The target is the ubiquitin-like protein NEDD8.

Target sequence: MLIKVKTLTGKEIEIDIEPTDKVERIKERVEEKEGIPPQQQRLIYSGKQMNDEKTAADYKIQGGSVLHLVLALRGGREHQHPRNHLQAL

Starting nanobody, numbered sequentially along the chain: QWQLVESGGGLVQAGGSLRLSCTASGFTVRITTTGWYRQTAGNEREWVAFIWSDGSTLYADSVKGRFTISRDNAKNTVYLQMNSLKPEDTAVYYCAAIRKIGGRYYAYWGQGTPVTVSS

Predicted complex (target, then binder):
Amino acid sequence: MLIKVKTLTGKEIEIDIEPTDKVERIKERVEEKEGIPPQQQRLIYSGKQMNDEKTAADYKIQGGSVLHLVLALRGGREHQHPRNHLQAL
Amino acid sequence: QWQLVESGGGLVQAGGSLRLSCTASGFTVRITTTGWYRQTAGNEREWVAFIWSDGSTLYADSVKGRFTISRDNAKNTVYLQMNSLKPEDTAVYYCAAIRKIGGRYYAYWGQGTPVTVSS
Repeated sequence: MLIKVKTLTGKEIEIDIEPTDKVERIKERVEEKEGIPPQQQRLIYSGKQMNDEKTAADYKIQGGSVLHLVLALRGGREHQHPRNHLQAL
Repeated sequence: QWQLVESGGGLVQAGGSLRLSCTASGFTVRITTTGWYRQTAGNEREWVAFIWSDGSTLYADSVKGRFTISRDNAKNTVYLQMNSLKPEDTAVYYCAAIRKIGGRYYAYWGQGTPVTVSS
């Protein structure tokens, strides 16, 4: 089934998934299109952050569903302090 | 260069309200995805709310119904109205602006504004 993932810039990407696919698999599909490692991805559906071990069916995702991609931040930045600086996500 | 300055944090009793402000320079909030993150000691920054250029919003489940993100394009400012505050909302709140450069996503951060919610 085709679903949409809305990125942080507002761009929507389409990915093809099965209801039995785990969220971790969905994140792999997103990586193929956006280049973001799955460990940095947070997928949101209906306001809830999705668990990697659950399936699309567990969240009742259907064809045409829109997921939101937000990005996790790691604490291990090069500078260790908030500079008003551009940080790769 | 892009800069973000947060303000409005402080100490408030549980059940109270605060409004955080984030004034941007170097870019226009109307056309830039902006949002709020928060961080407690020893943890990663976690997202709280986003607002996209089209005006659509997204909220973390823990704040939905209590927090409202908005913006004033004339003042180039993004707000977070925080109502019904809980001790669990205690954190440093950071404004973020999102930019995609060369296929990668980047966040510009402010210095943060601390919020303490007491029982």

All structures and binding effects described here are computed, and none has been measured.

## Variant 1: Tyr108→Phe

Binder Tyr108, in CDR3, rests against target Leu86. Substitution with Phe is predicted to be tolerated, and the starting design remains the current lead. The ring keeps that contact and also meets target Asn84, suggesting that the hydroxyl is dispensable.

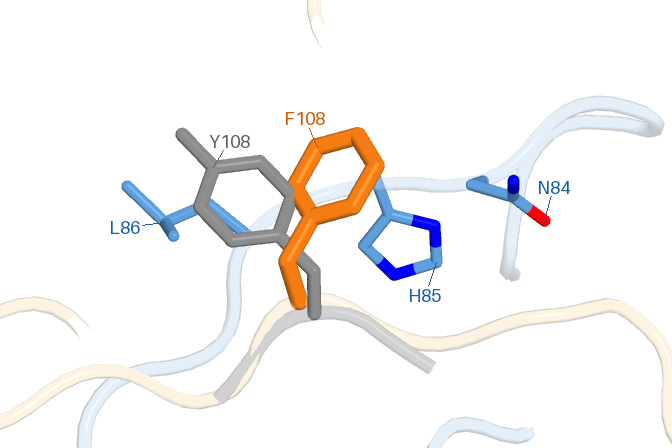
Tyr108→Phe, with the old side chain in gray, the new one in orange, and target Asn84, His85 and Leu86 in blue. These views use one predicted model apiece and draw its polar contacts as dashes; a bond that most other predictions lack is treated as absent in the text.

## Variant 2: Trp52→Asp

In CDR2, binder Trp52 lies against target Lys6 and His68 and hydrogen-bonds to the backbone of Thr7 and Leu8. With Asp, predicted affinity decreases. The carboxylate forms a salt bridge with Lys6, which apparently cannot replace the indole's broad surface and hydrogen bonding.

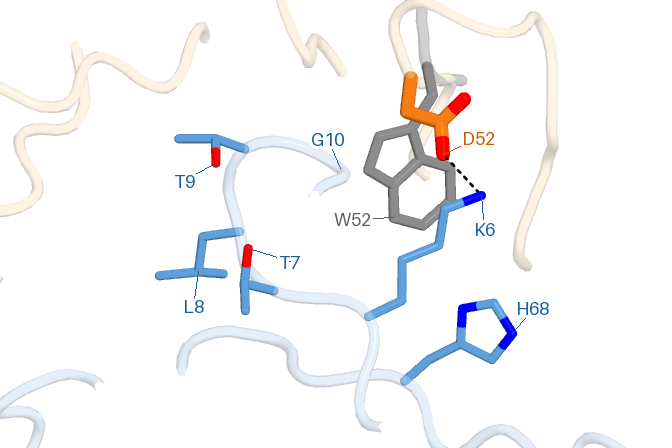
Trp52→Asp beside target Lys6, Thr7, Leu8 and His68.

## Variant 3: Thr28→Leu

Binder Thr28, in CDR1, has no persistent contact with NEDD8. Leu leaves predicted affinity about the same and is not kept. It also stays clear of the target, which probably explains the indifference.

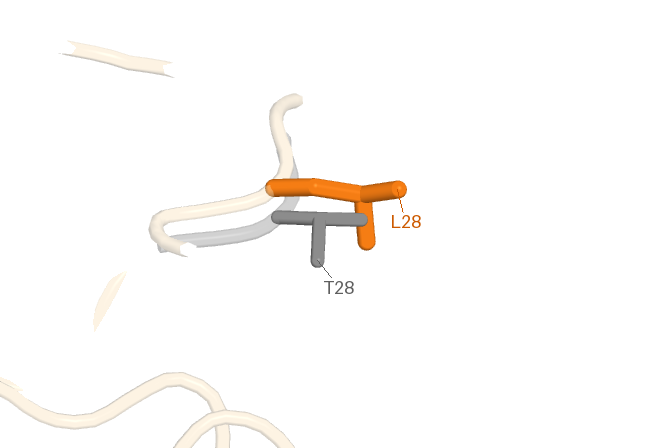
Thr28→Leu, with no target residue near enough to show.

## Variant 4: Ser56→Trp

The hydroxyl of binder Ser56, in CDR2, hydrogen-bonds to target Lys6. Trp is disfavored by the calculation. The model cannot place this variant reliably, so crowding by the large ring is only a possible explanation.

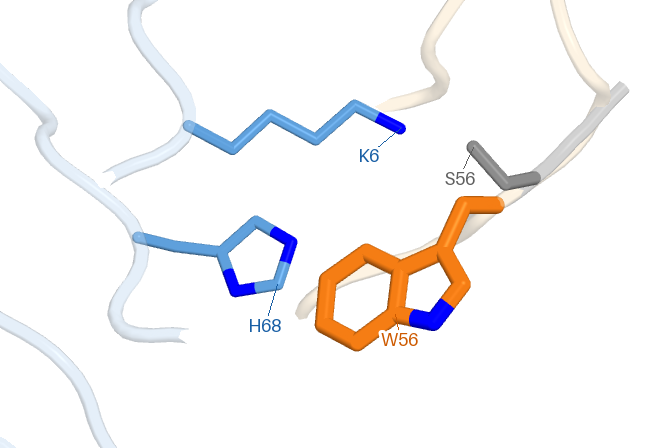
Ser56→Trp near target Lys6 and His68.

## Variant 5: Ala107→Val

Binder Ala107, in CDR3, shares a backbone hydrogen bond with target Gln87 and touches Leu89. Val is expected to enhance affinity, and this variant becomes the current lead. The backbone bond persists, though the Leu89 contact drops out of this model. The contacts do not explain the gain, but a β-branched residue may favor the extended conformation used in backbone pairing.

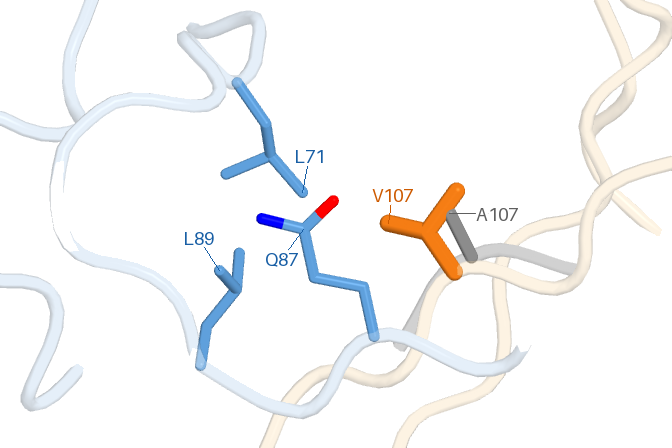
Ala107→Val with target Leu71, Gln87 and Leu89.

## Variant 6: Val107→Asp

The binder's newly placed Val107 pairs with the backbone of target Gln87. Asp is predicted to be severely damaging, so Val stays. The hydrogen bond disappears, and Asp touches target Leu73 instead. A charge is probably costly among the target's leucines.

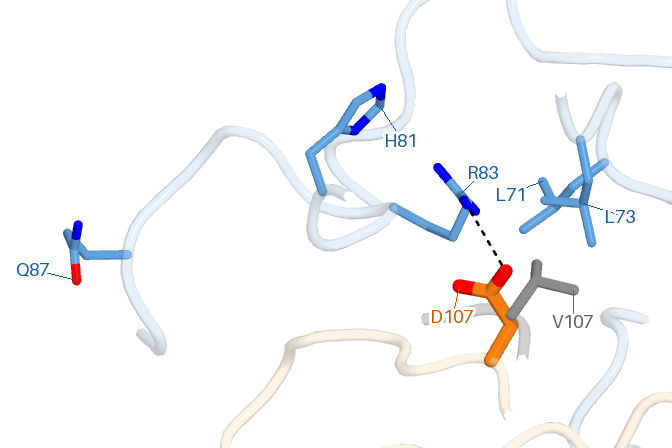
Val107→Asp among target Leu71, Leu73, His81, Arg83 and Gln87.

## Variant 7: Ser56→Asp

Binder Ser56 still offers target Lys6 a neutral hydrogen bond. Asp is predicted to stabilize the complex and joins Val107 in the current lead. It forms a salt bridge with Lys6 and a hydrogen bond to target His68, suggesting that a compact anion suits both partners.

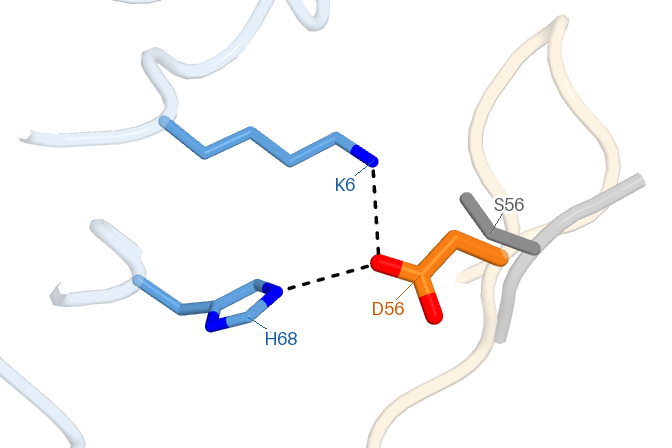
Ser56→Asp beside target Lys6 and His68.

## Variant 8: Tyr105→Arg

Binder Tyr105, in CDR3, nestles among target Leu8, Thr9, Glu34, Ile36 and Leu89, hydrogen-bonding to Glu34 and the Leu89 backbone. Predicted affinity decreases sharply with Arg. It forms a salt bridge with Glu34 but gives up Leu8 and Thr9, while binder Lys100 loses its own bridge to Glu34. Aromatic packing thus seems to be sacrificed for a charge pairing the binder already had.

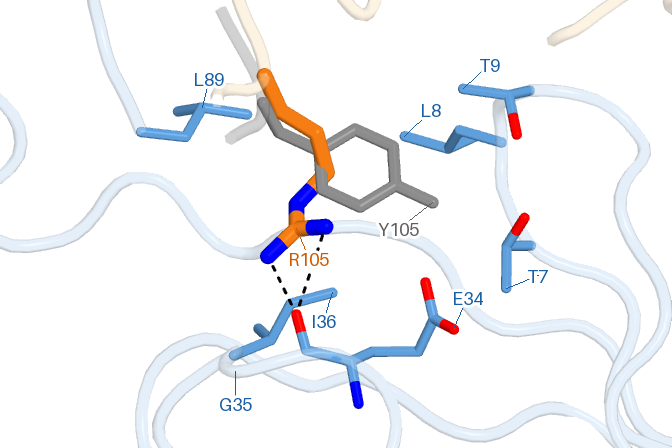
Tyr105→Arg among target Leu8, Thr9, Glu34, Ile36 and Leu89.

## Variant 9: Asp56→Asn

Binder Asp56 engages target Lys6 and His68 through its carboxylate. The corresponding amide is expected to reduce affinity, so Asp is retained. Asn only grazes Lys6 and loses the bond to His68. Because the two side chains are similar in size, charge is the likely difference.

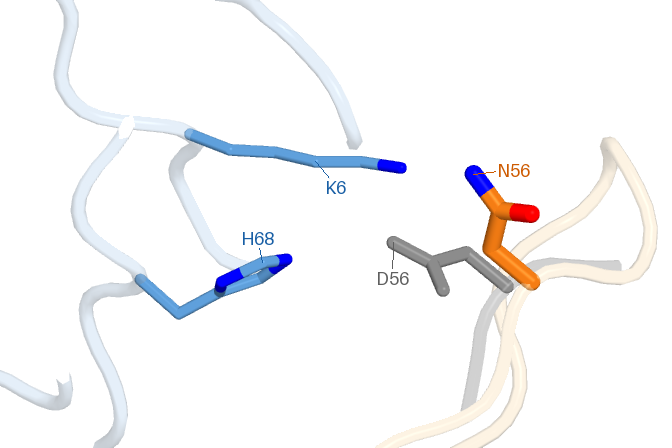
Asp56→Asn with target Lys6 and His68.

## Variant 10: Leu58→Val

In CDR2, binder Leu58 contacts target Ile44 and His68. Val is predicted to be advantageous and enters the current lead. It touches only His68, against which binder Asp56 now also settles. The shorter side chain may let CDR2 fit more closely around the histidine.

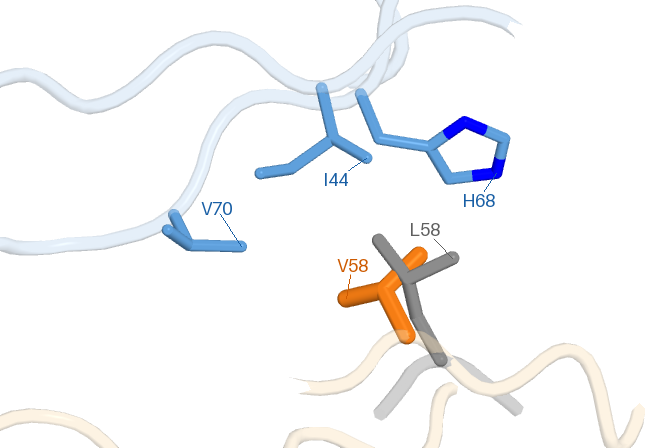
Leu58→Val near target Ile44, His68 and Val70.

## Variant 11: Ile98→Leu

Binder Ile98, in CDR3, leans on target Leu8. Its isomer Leu is predicted to destabilize the complex. The Leu8 contact survives, although binder Trp52 loses touch with target Gly10. Branching may matter here, but the contacts give no clear cause.

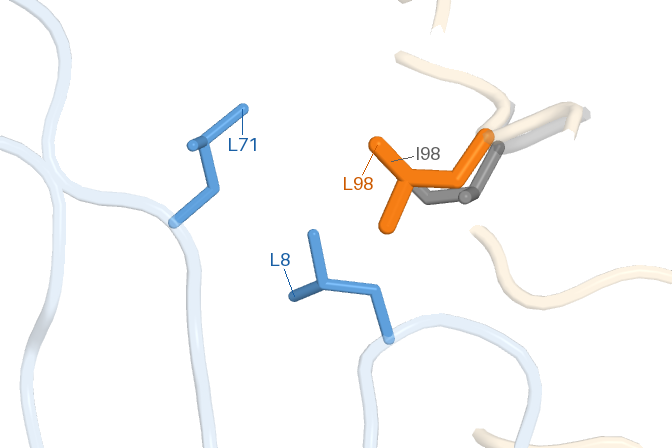
Ile98→Leu beside target Leu8 and Leu71.

## Variant 12: Gly102→Arg

Binder Gly102 lies in CDR3 without a stable partner on NEDD8. Arg is neutral in the calculation, leaving the current lead unchanged. The long side chain finds no partner either and presumably faces solvent.

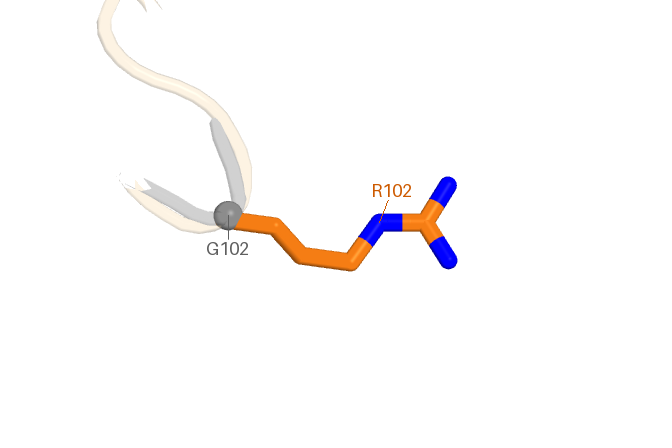
Gly102→Arg, with no target residue in drawing range.

## Variant 13: Thr33→Glu

In CDR1, binder Thr33 touches target Leu8 and hydrogen-bonds to its backbone. Glu is predicted to be tolerated but is not carried forward. It loses the hydrogen bond while contacting both Leu8 and Thr9, changes that may roughly cancel.

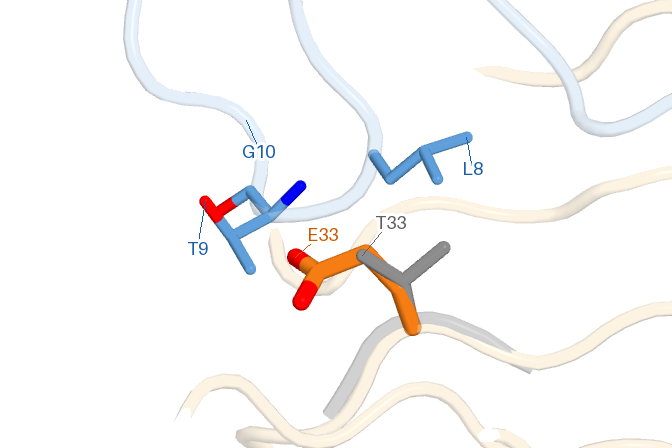
Thr33→Glu alongside target Leu8, Thr9 and Gly10.

## Variant 14: Phe50→Asn

Binder Phe50, in CDR2, sits against target Val70. Predicted affinity hardly moves with Asn, and the current lead keeps Phe. The smaller amide still reaches Val70, so an aromatic ring appears unnecessary.

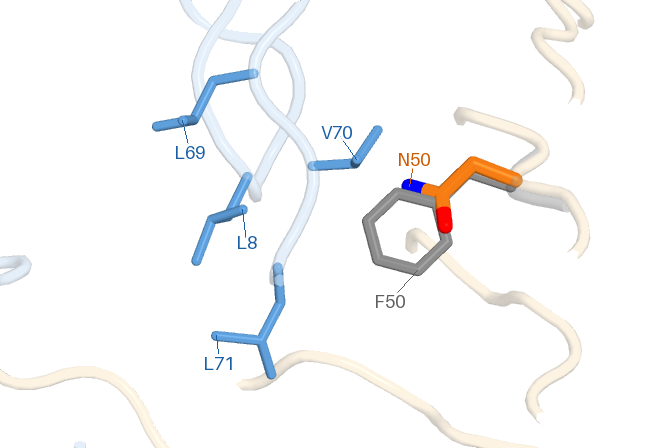
Phe50→Asn near target Leu8, Leu69, Val70 and Leu71.

## Variant 15: Asp54→Tyr

Binder Asp54, in CDR2, forms a salt bridge with target Lys6. The calculation strongly disfavors Tyr. The ring merely brushes Lys6 and Gly10, and the bridge is gone. Lost charge pairing is the likely cause, with added bulk possibly contributing.

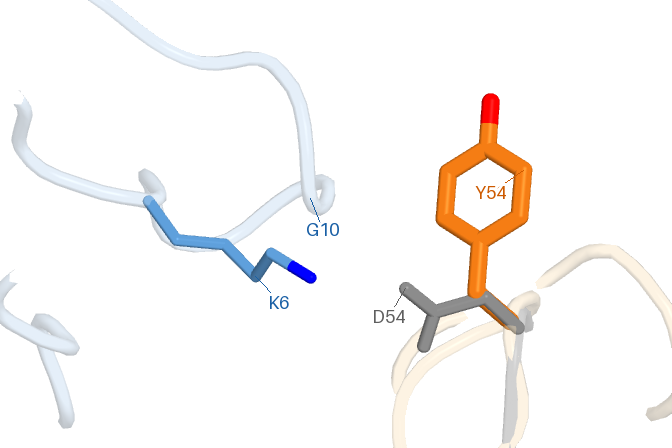
Asp54→Tyr beside target Lys6 and Gly10.

## Variant 16: Phe50→Glu

This substitution puts an acid where binder Phe50 meets target Val70. It is expected to reduce affinity. Glu still touches Val70, but binder Tyr37 loses its hydrogen bond to the backbone of target Leu71. Since neutral Asn is tolerated, the penalty may come from placing a charge against a hydrophobic surface.

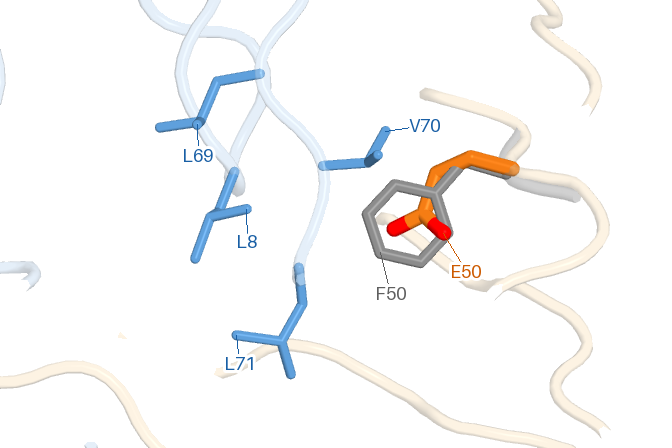
Phe50→Glu with target Leu8, Leu69, Val70 and Leu71.

## Variant 17: Thr57→Ile

Binder Thr57, in CDR2, makes no lasting contact with the target. Ile has little effect on predicted affinity and is not adopted. It likewise finds no partner, probably because this position points away from NEDD8.

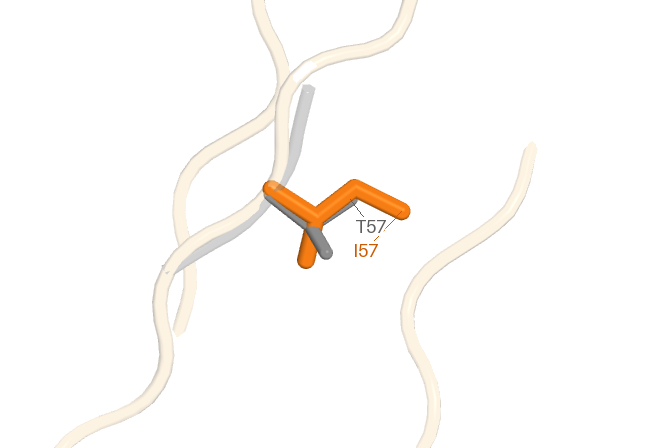
Thr57→Ile, with no target residue close enough to appear.

## The resulting design

The best design of the series combines Ser56→Asp, Leu58→Val and Ala107→Val. The calculation strongly favors it over the starting nanobody, and its interface is predicted with confidence.

Final sequence: QWQLVESGGGLVQAGGSLRLSCTASGFTVRITTTGWYRQTAGNEREWVAFIWSDGDTVYADSVKGRFTISRDNAKNTVYLQMNSLKPEDTAVYYCAAIRKIGGRYYVYWGQGTPVTVSS

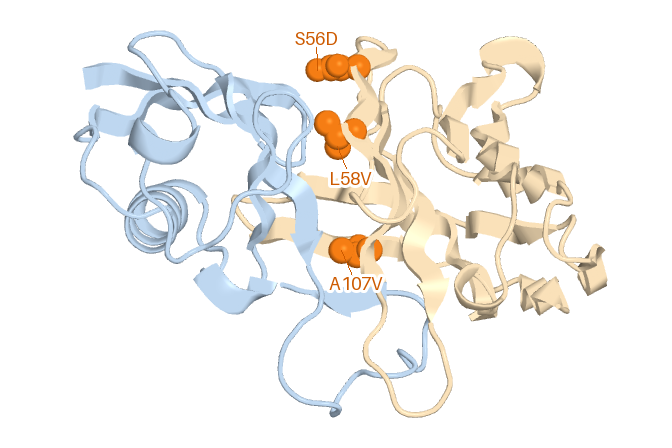
The final complex, with NEDD8 in pale blue, the binder in pale orange, and the substituted Asp56, Val58 and Val107 as orange spheres.

## What NEDD8 wants from a binder

Around target Lys6 and His68, the predictions favor short acidic side chains at binder positions 54 and 56, the broad ring of Trp52, and a compact Val at 58. They disfavor Asp at 52, Tyr at 54, and both Trp and Asn at 56.

In the binder's CDR3, they favor Ile98 against target Leu8, aromatic Tyr105 spanning target Leu8, Glu34 and Ile36, and a small, branched, hydrophobic Val107 paired with the backbone of target Gln87. Arg at 105 and Asp at 107 carry large predicted penalties, and even Leu at 98 is disfavored.

The binder's framework also contributes to the modelled interface, with Trp47 on target Ile44 and Val70, and Trp109 on target Leu73, although no variant tests either. Binder position 50 accepts Phe or neutral Asn, while Glu is best avoided. The substitutions tried at binder positions 28, 33, 57, 102 and 108 make little predicted difference.